# Designing a Nanobody Against RfaH

The target is the transcription antitermination protein RfaH from Gammaproteobacteria.

Target sequence: MQAEDFEEFGRSDAWYLVYSKPRQEERAWWNLDHQGFRCFLPMARFRRRRQRRYQTVIEPMFPRYLFIRLAAGLEDWSPIRSTTGVSGLVRFGTWPARVPDGLVDTIRARIEDGHCDLAPEPLQPGERVRVLDGPFQSYEGIFRASRSDERVMILLDVAGQHTTLTVSQHQIERA

Starting nanobody, numbered sequentially along the chain: DVQLQASGGGSVQAGGSLRLSCVASQNNILFYAAGWYRQVPGSQRERVALIIGNTPFYAGSVEGRFTISRDNAKNSIYLQMNNLKPEDSAVYYCRAEFQREYWGQGTQVTVSS

Co-folded model of the target and the binder:
Amino acid sequence: MQAEDFEEFGRSDAWYLVYSKPRQEERAWWNLDHQGFRCFLPMARFRRRRQRRYQTVIEPMFPRYLFIRLAAGLEDWSPIRSTTGVSGLVRFGTWPARVPDGLVDTIRARIEDGHCDLAPEPLQPGERVRVLDGPFQSYEGIFRASRSDERVMILLDVAGQHTTLTVSQHQIERA
Amino acid sequence: DVQLQASGGGSVQAGGSLRLSCVASQNNILFYAAGWYRQVPGSQRERVALIIGNTPFYAGSVEGRFTISRDNAKNSIYLQMNNLKPEDSAVYYCRAEFQREYWGQGTQVTVSS
């Protein structure tokens, strides 16, 4: 039967997700770093249409999210929620949501010279897409099929695991 | 591997100015979060200024006097220090947060009254 008394949380150092207040990802980083937490806020260069022209801007790759490294044995994470710029720690029920091992490294490798464009043309099965919203916003996947005129099915590749998600068509773009 | 080279320290009279430089050995290492800390012997290293993404942040004791900037083309960050005070005397270290935390070797700033 089961031998361990503990869940995945707290057995080893691992990455977790922080949800920030709108447009306060950098503020959250600044304040969490001051408390001694190690954080990662992926930023990327985008070409965005602003005032009828395209401009290169630097923005959070995952708006409203940043990663936090939590030490093994941490029992009180309530100070994270009370930090200025932070809305909370993303959870699976009672426990903080663990980011799969190596995902942070994968994201870093993808954003070193990366960029994100809006895709104006219709998606075709097998095309790579990027999630625009939610905890895996900006993740890339493979467009599989439309479920309806507003919902699509994508295959998301997260740290070597393929996960099928059904999302709004407005929540993805061509990668 | 990744190296951060800090320079630009020196001696200056109170009210003077200095500009510190930190050069990274790899592209984009300073893109994410980078900045300056300082340490007086016998004390803990304290945060002075960081650029996080596009936003500069400053310790209260230096706000209005110091300006941090980044030049991605030169893989460098700078700290312009104006209206220096004797209490600004310290070894200044640059820091980068990328795959992990990286530190430069430091540069001495001495402000005489």
């Amino acid at each position: 039967m089961q031998a361990e008394d503990f869940e995945e949380f707290g057995r080893s150092d691992a990455w977790y997700l922080v949800y920030s207040k709108p447009r306060q990802e950098e503020r959250a980083w600044w304040n969490l770093d001051h408390q001694g937490f190690r954080c990662f806020l992926p930023m990327a260069r985008f070409r965005r249409r602003r005032q009828r022209r395209y401009q290169t801007v630097i923005e959070p790759m995952f708006p409203r999210y940043l990663f936090i490294r939590l030490a093994a044995g941490l029992e009180d994470w309530s100070p994270i929620r009370s930090t200025t710029g932070v809305s909370g720690l993303v959870r699976f029920g009672t426990w903080p949501a663990r980011v799969p091992d190596g995902l942070v490294d994968t994201i870093r490798a993808r954003i070193e010279d990366g960029h994100c464009d809006l895709a104006p043309e219709p998606l075709q099965p097998g095309e790579r897409v990027r999630v625009l919203d939610g905890p895996f916003q900006s993740y890339e996947g493979i467009f599989r099929a439309s479920r309806s005129d507003e919902r699509v099915m994508i295959l998301l590749d997260v740290a070597g695991q393929h996960t099928t998600l059904t999302v709004s068509q407005h929540q993805i773009e061509r990668a | 591997d990744v190296q951060l080279q800090a320079s630009g320290g020196g001696s200056v009279q109170a009210g003077g100015s200095l500009r510190l430089s930190c050069v990274a050995s790899q592209n984009n290492i300073l893109f994410y979060a980078a900045g300056w800390y300082r340490q007086v012997p016998g004390s803990q290293r304290e945060r002075v200024a960081l650029i996080i993404g596009n936003t500069p942040f400053y310790a209260g004791s230096v706000e209005g006097r110091f300006t941090i900037s980044r030049d991605n083309a030169k893989n460098s960050i700078y700290l312009q220090m104006n209206n220096l005070k004797p209490e600004d005397s310290a070894v200044y270290y640059c820091r980068a947060e990328f795959q992990r935390e990286y530190w430069g070797q430091g540069t001495q700033v001495t402000v005489s009254s």

All structures and outcomes here are computed rather than measured, and real binding may differ.

## Mutant 1

Problem: What does Y32W, in the binder's CDR1, do to the complex?

Solution: It is predicted to stabilize the complex. Tyrosine hydrogen-bonds to target W29 and the L41 backbone and lies against F40 and L41. Tryptophan gives up those bonds but rests against target W29, F40, L41 and M43, suggesting that nonpolar contact matters more here. This mutant becomes the parent sequence.

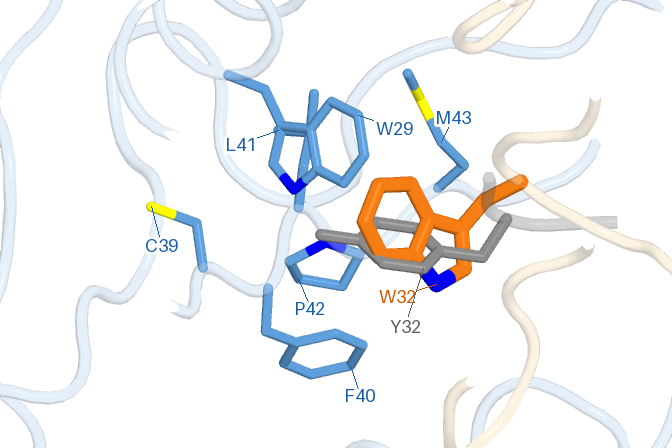
Y32W near target W29, F40, L41 and M43, with the old side chain gray, the new one orange and target residues blue. These views use one predicted model apiece and draw its polar contacts as dashes; the text follows the consensus of the predictions, so the two can differ.

## Mutant 2

Problem: How does N54V+F57H, in CDR2, compare with the parent sequence?

Solution: The pair is predicted to destabilize the complex greatly. In the parent, binder N54 hydrogen-bonds to the target's I58 backbone, and binder F57 covers helical target residues E26, R27 and W30. Valine lacks a polar side chain and histidine is less hydrophobic than phenylalanine, but the mutant cannot be placed reliably, so its contacts are unknown. Neither change is kept.

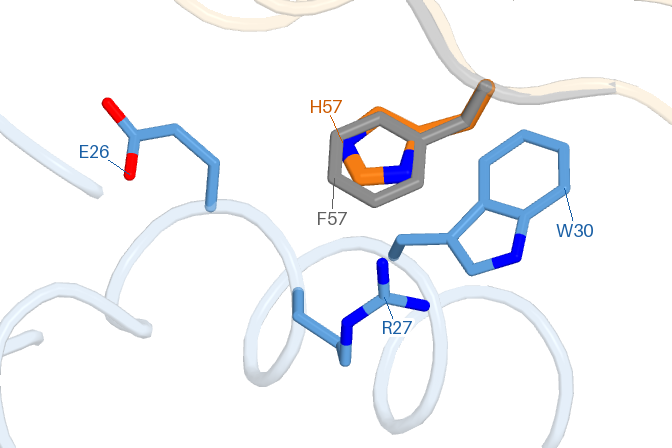
F57H, laid onto the parent's pose, near target E26, R27 and W30.

## Mutant 3

Problem: What follows from I52S+F57I, also in CDR2?

Solution: Strong destabilization is predicted, again without a trustworthy pose. The parent's I52 sits against target E26, W29 and W30, and its F57 shares that helix. Shrinking both side chains probably leaves the tryptophans poorly covered. The parent stays.

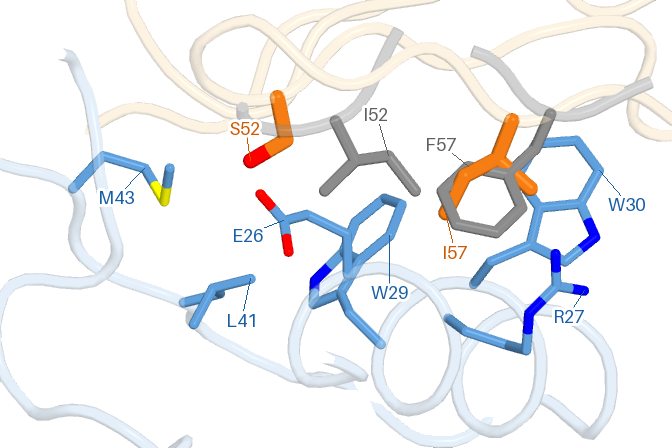
I52S+F57I near target E26, R27, W29 and W30.

## Mutant 4

Problem: What is expected of L50I+R95H, spanning CDR2 and CDR3?

Solution: This mutant is predicted to destabilize the complex. Binder I50 still reaches target W30 but no longer W29. Binder H95, shorter than arginine and mostly neutral, loses the salt bridge to target D33 and the contact with W29. The binder's Y37 also loses its hydrogen bond to target D33. Either change could be responsible, and both are dropped.

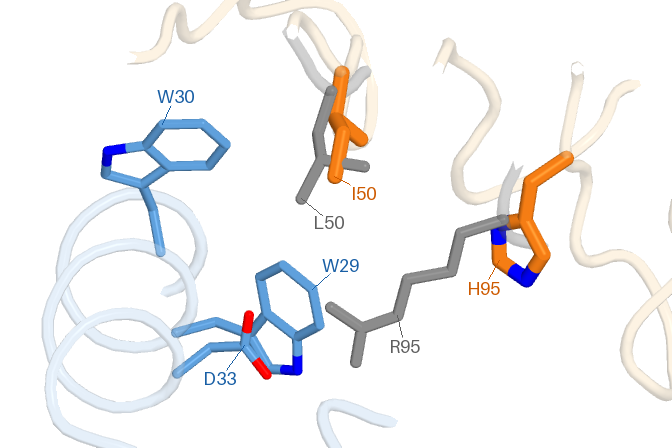
L50I+R95H near target W29, W30 and D33.

## Mutant 5

Problem: How does the complex respond to F98L+Q99G in CDR3?

Solution: Together they are predicted to stabilize it. Binder L98 touches target I111 as well as E112. Binder G99 gives up glutamine's packing against target R108 but keeps the backbone hydrogen bond and adds one to E112. Binder L30 also reaches target C116. A leaner, more flexible loop may fit this helix better, though the credit cannot be divided. Both changes join the parent sequence.

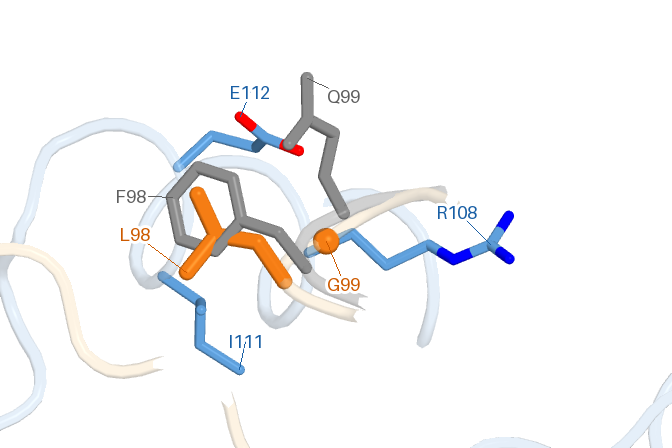
F98L+Q99G near target R108, I111 and E112.

## Mutant 6

Problem: What happens with F57Y+Y102H, in CDR2 and CDR3?

Solution: The complex is predicted to be sharply destabilized. Binder Y57 retains target W30 but loses E26 and R27, perhaps because the added hydroxyl shifts the ring. Binder H102 keeps the hydrogen bond to target E112 without tyrosine's packing. Binder T55 gains a hydrogen bond to target E26, evidently too little to compensate. The parent is retained.

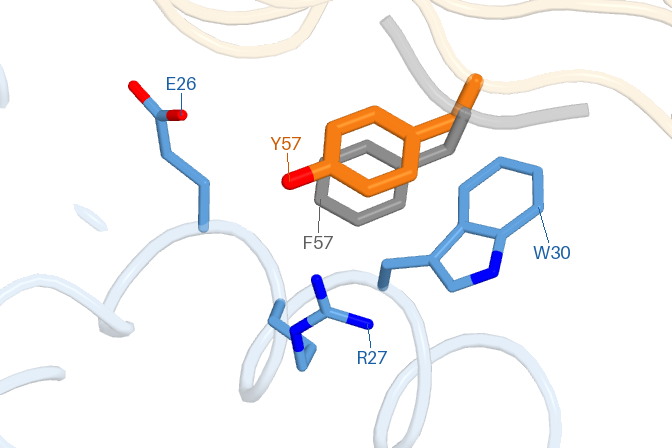
F57Y near target E26, R27 and W30.

## Mutant 7

Problem: How does F57R+Y102R fare at the same positions?

Solution: It is predicted to destabilize the complex severely. Binder R57 touches only target W30, losing E26 and R27. Binder R102 forms a salt bridge with target E112, but binder R100 now lies near the similarly charged target R108. Lost packing and repulsion may outweigh the new ion pair. The mutant is discarded.

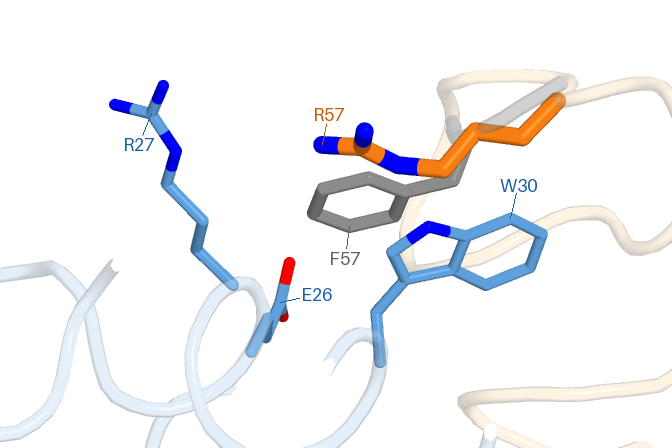
F57R near target E26, R27 and W30.

## Mutant 8

Problem: What does R95I, in CDR3, do alone?

Solution: It is predicted to destabilize the complex. Arginine lies against target W29 and forms a salt bridge with D33, whereas isoleucine makes no lasting contact. Binder L30 also loses target C116. With histidine in mutant 4 losing the same W29 and D33 contacts, the position appears to need length and positive charge. R95 stays.

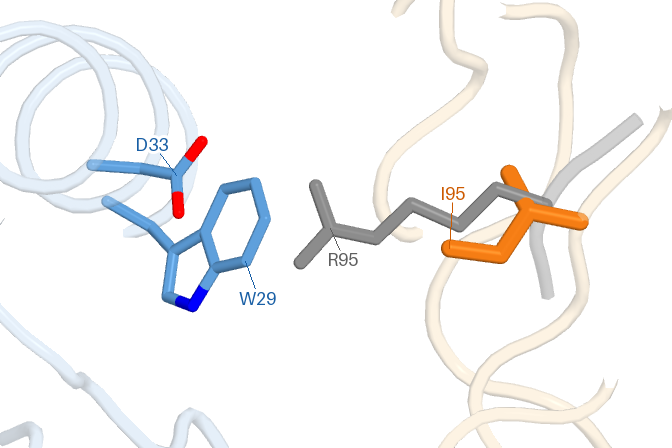
R95I near target W29 and D33.

## Mutant 9

Problem: What is the effect of A59W+G99K, in CDR2 and CDR3?

Solution: A large destabilization is predicted. Binder W59 rests on target W30, which alanine only grazes, and binder K99 trades a backbone hydrogen bond to target E112 for a salt bridge. However, binder L50 loses target W29 and W30, so the added bulk may displace existing packing. Neither change is adopted.

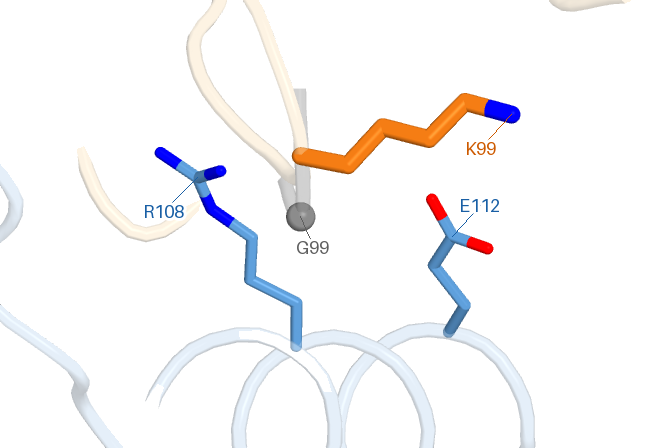
G99K near target R108 and E112.

## Mutant 10

Problem: How does N28I+T55S, in CDR1 and CDR2, compare?

Solution: The prediction is that it destabilizes the complex. Binder N28 only brushes target R45 and G114, and isoleucine holds no contact there. Without threonine's methyl group, binder S55 scarcely reaches target E26. Binder L30 also loses target A44 and C116. These small losses may add up, and the parent stands.

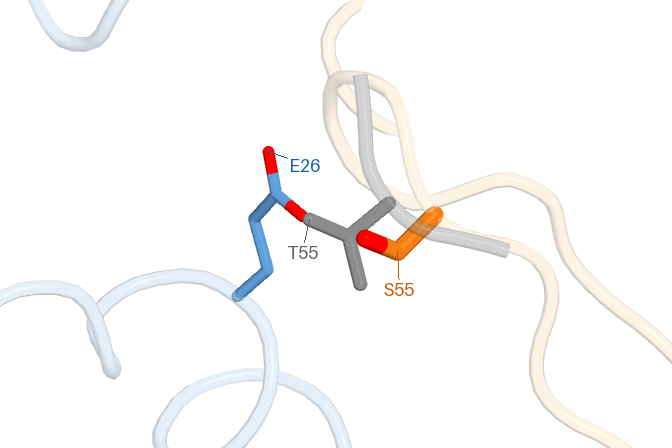
T55S near target E26.

## Mutant 11

Problem: What do W32P+T55K, in CDR1 and CDR2, produce?

Solution: They are predicted to stabilize the complex. Binder P32 leaves target W29 and M43 but nestles against the loop residues F40, L41 and P42, so a large ring seems unnecessary. Binder K55 keeps its contact with target E26, adding a salt bridge to it and a hydrogen bond to the R23 backbone. Elsewhere, binder I29 gains target E112, and binder L98 gains target F40 and R108. Neither change is isolated, and both enter the parent sequence.

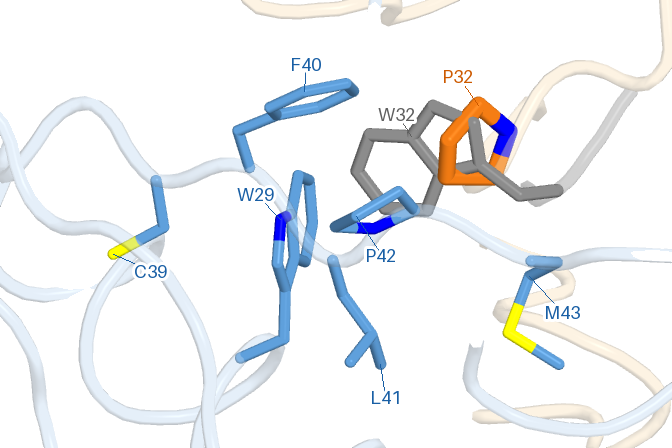
W32P near target W29, F40, L41, P42 and M43.

## Mutant 12

Problem: What results from L30F+F57L, in CDR1 and CDR2?

Solution: This exchange is predicted to destabilize the complex substantially. Binder F30 keeps target I58 and reaches R45 but loses M43 and A44. Binder L57 holds target E26 and W30 but loses R27. Both remain hydrophobic, so shape is the likelier problem. The parent is unchanged.

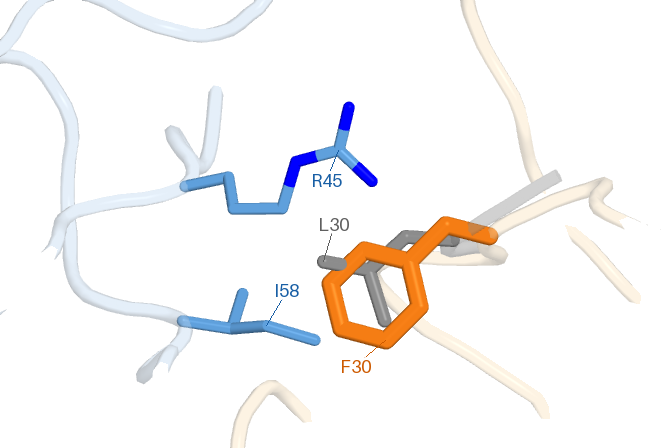
L30F near target R45 and I58, with the old binder laid onto the new pose.

## Mutant 13

Problem: What does F57I, in CDR2, do by itself?

Solution: It is predicted to destabilize the complex. Isoleucine touches target R27 and W30 but misses E26, while binder N54 gains contact with target I58. This lone change suggests that phenylalanine's flat ring spans the helix better than a branched chain. F57 is kept.

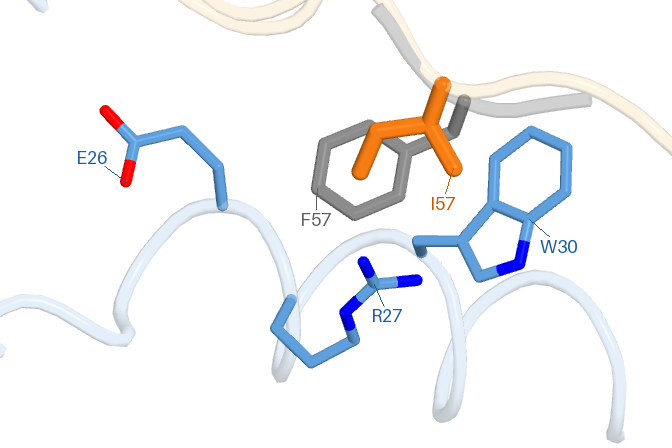
F57I near target E26, R27 and W30.

## Mutant 14

Problem: How does R100Y+Y102P, in CDR3, affect the complex?

Solution: Severe destabilization is predicted, with no dependable pose to inspect. Replacing binder R100 removes a positive charge near target R108, but proline cannot reproduce binder Y102's hydrogen bond to target E112 and may distort the loop. The cause remains uncertain, and the parent stays.

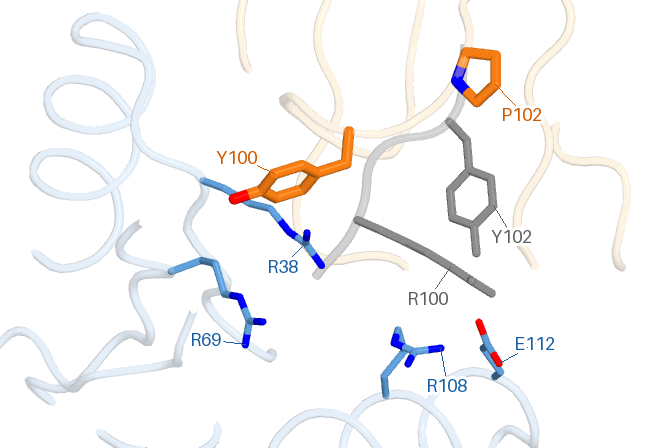
R100Y+Y102P, laid onto the parent's pose, near target R38, R69, R108 and E112.

## Mutant 15

Problem: What is the outcome of I52P+E97I, in CDR2 and CDR3?

Solution: The pair is predicted to destabilize the complex heavily. Binder P52 retains target E26 and W29 but loses W30, while binder I97 touches target W29 as glutamate does. CDR1 contacts also shift: binder F31 and P32 gain target M43, while binder L30 loses target M43 and A44. Proline may disturb the backbone, but its role is not isolated. Both changes are dropped.

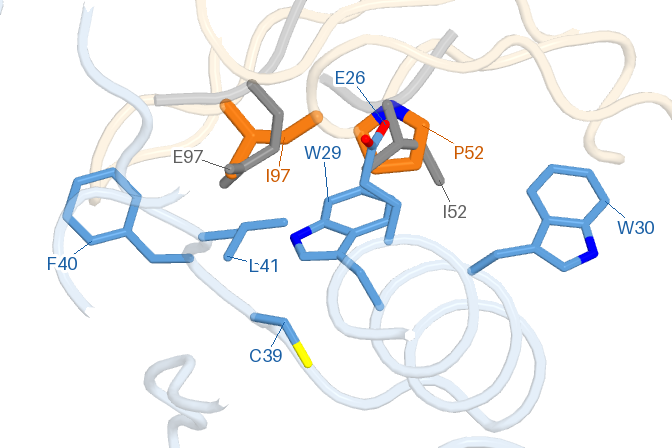
I52P+E97I near target E26, W29 and W30.

## Mutant 16

Problem: What comes of I29K+G99R, in CDR1 and CDR3?

Solution: The complex is predicted to be greatly destabilized. Binder K29 still touches target E112. Binder R99 forms a salt bridge with that glutamate, and its backbone hydrogen bond moves from target R38 to R108. Meanwhile, binder P32 loses target F40 and L41, and binder Y37 loses its bond to target D33. As in mutant 9, a long side chain at 99 may unsettle packing elsewhere. The parent remains.

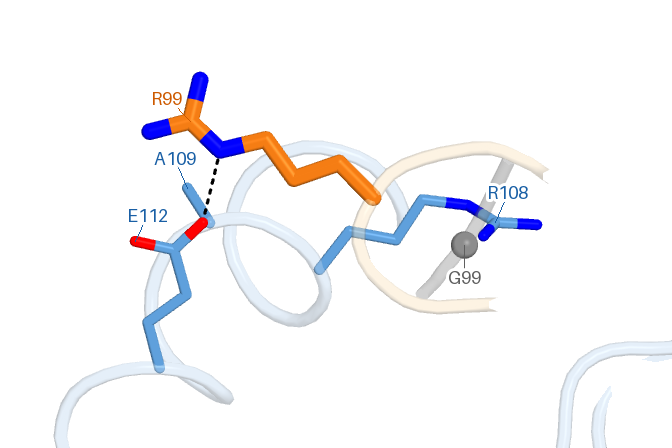
G99R near target R108, A109 and E112, with the old binder laid onto the new pose.

## Mutant 17

Problem: How does F57E+R100K, in CDR2 and CDR3, perform?

Solution: It is predicted to destabilize the complex strongly. Binder E57 keeps only target W30, and its charge may be unwelcome near target E26. Binder K100 makes only glancing contact with target R108. The binder's N54 and K55 lose their hydrogen bonds to the target's I58 and R23 backbones. Neither change is kept.

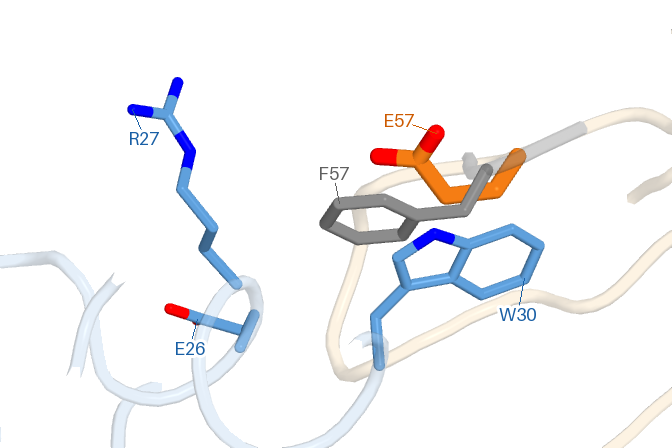
F57E near target E26, R27 and W30.

## What the Target Wants

The best design is mutant 11, carrying Y32P+T55K+F98L+Q99G relative to the start. It is predicted to form a far more stable complex, with a confidently modelled interface.

Final sequence: DVQLQASGGGSVQAGGSLRLSCVASQNNILFPAAGWYRQVPGSQRERVALIIGNKPFYAGSVEGRFTISRDNAKNSIYLQMNNLKPEDSAVYYCRAELGREYWGQGTQVTVSS

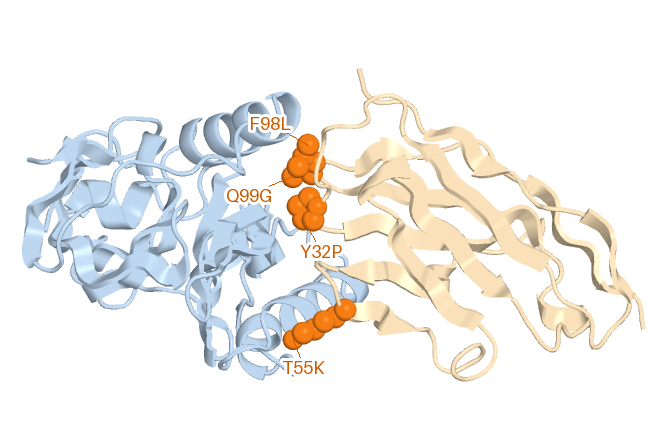
The final complex, with the target pale blue, the binder pale orange and side chains differing from the start as orange spheres.

The predictions favor hydrophobic cover for the target helix bearing W29 and W30, supplied by binder L50, I52 and F57. Every mutant replacing F57 fares worse, though only isoleucine is tested alone. Target D33 favors binder R95's long, positive side chain, alongside framework residues Y37 and R47, and target E26 pairs with binder K55.

Nonpolar side chains suit the neighbouring surfaces: binder P32 against target F40 to P42, L30 against target M43, A44 and I58, and L98 against target F40 and I111. Glycine is favored at binder position 99, and binder Y102 supplies a hydrogen bond to target E112.

The predictions argue against shortening R95, replacing F57, or placing lysine or arginine at 99, although that last evidence comes from paired changes. A new salt bridge appears to be a poor trade when established packing is lost with it.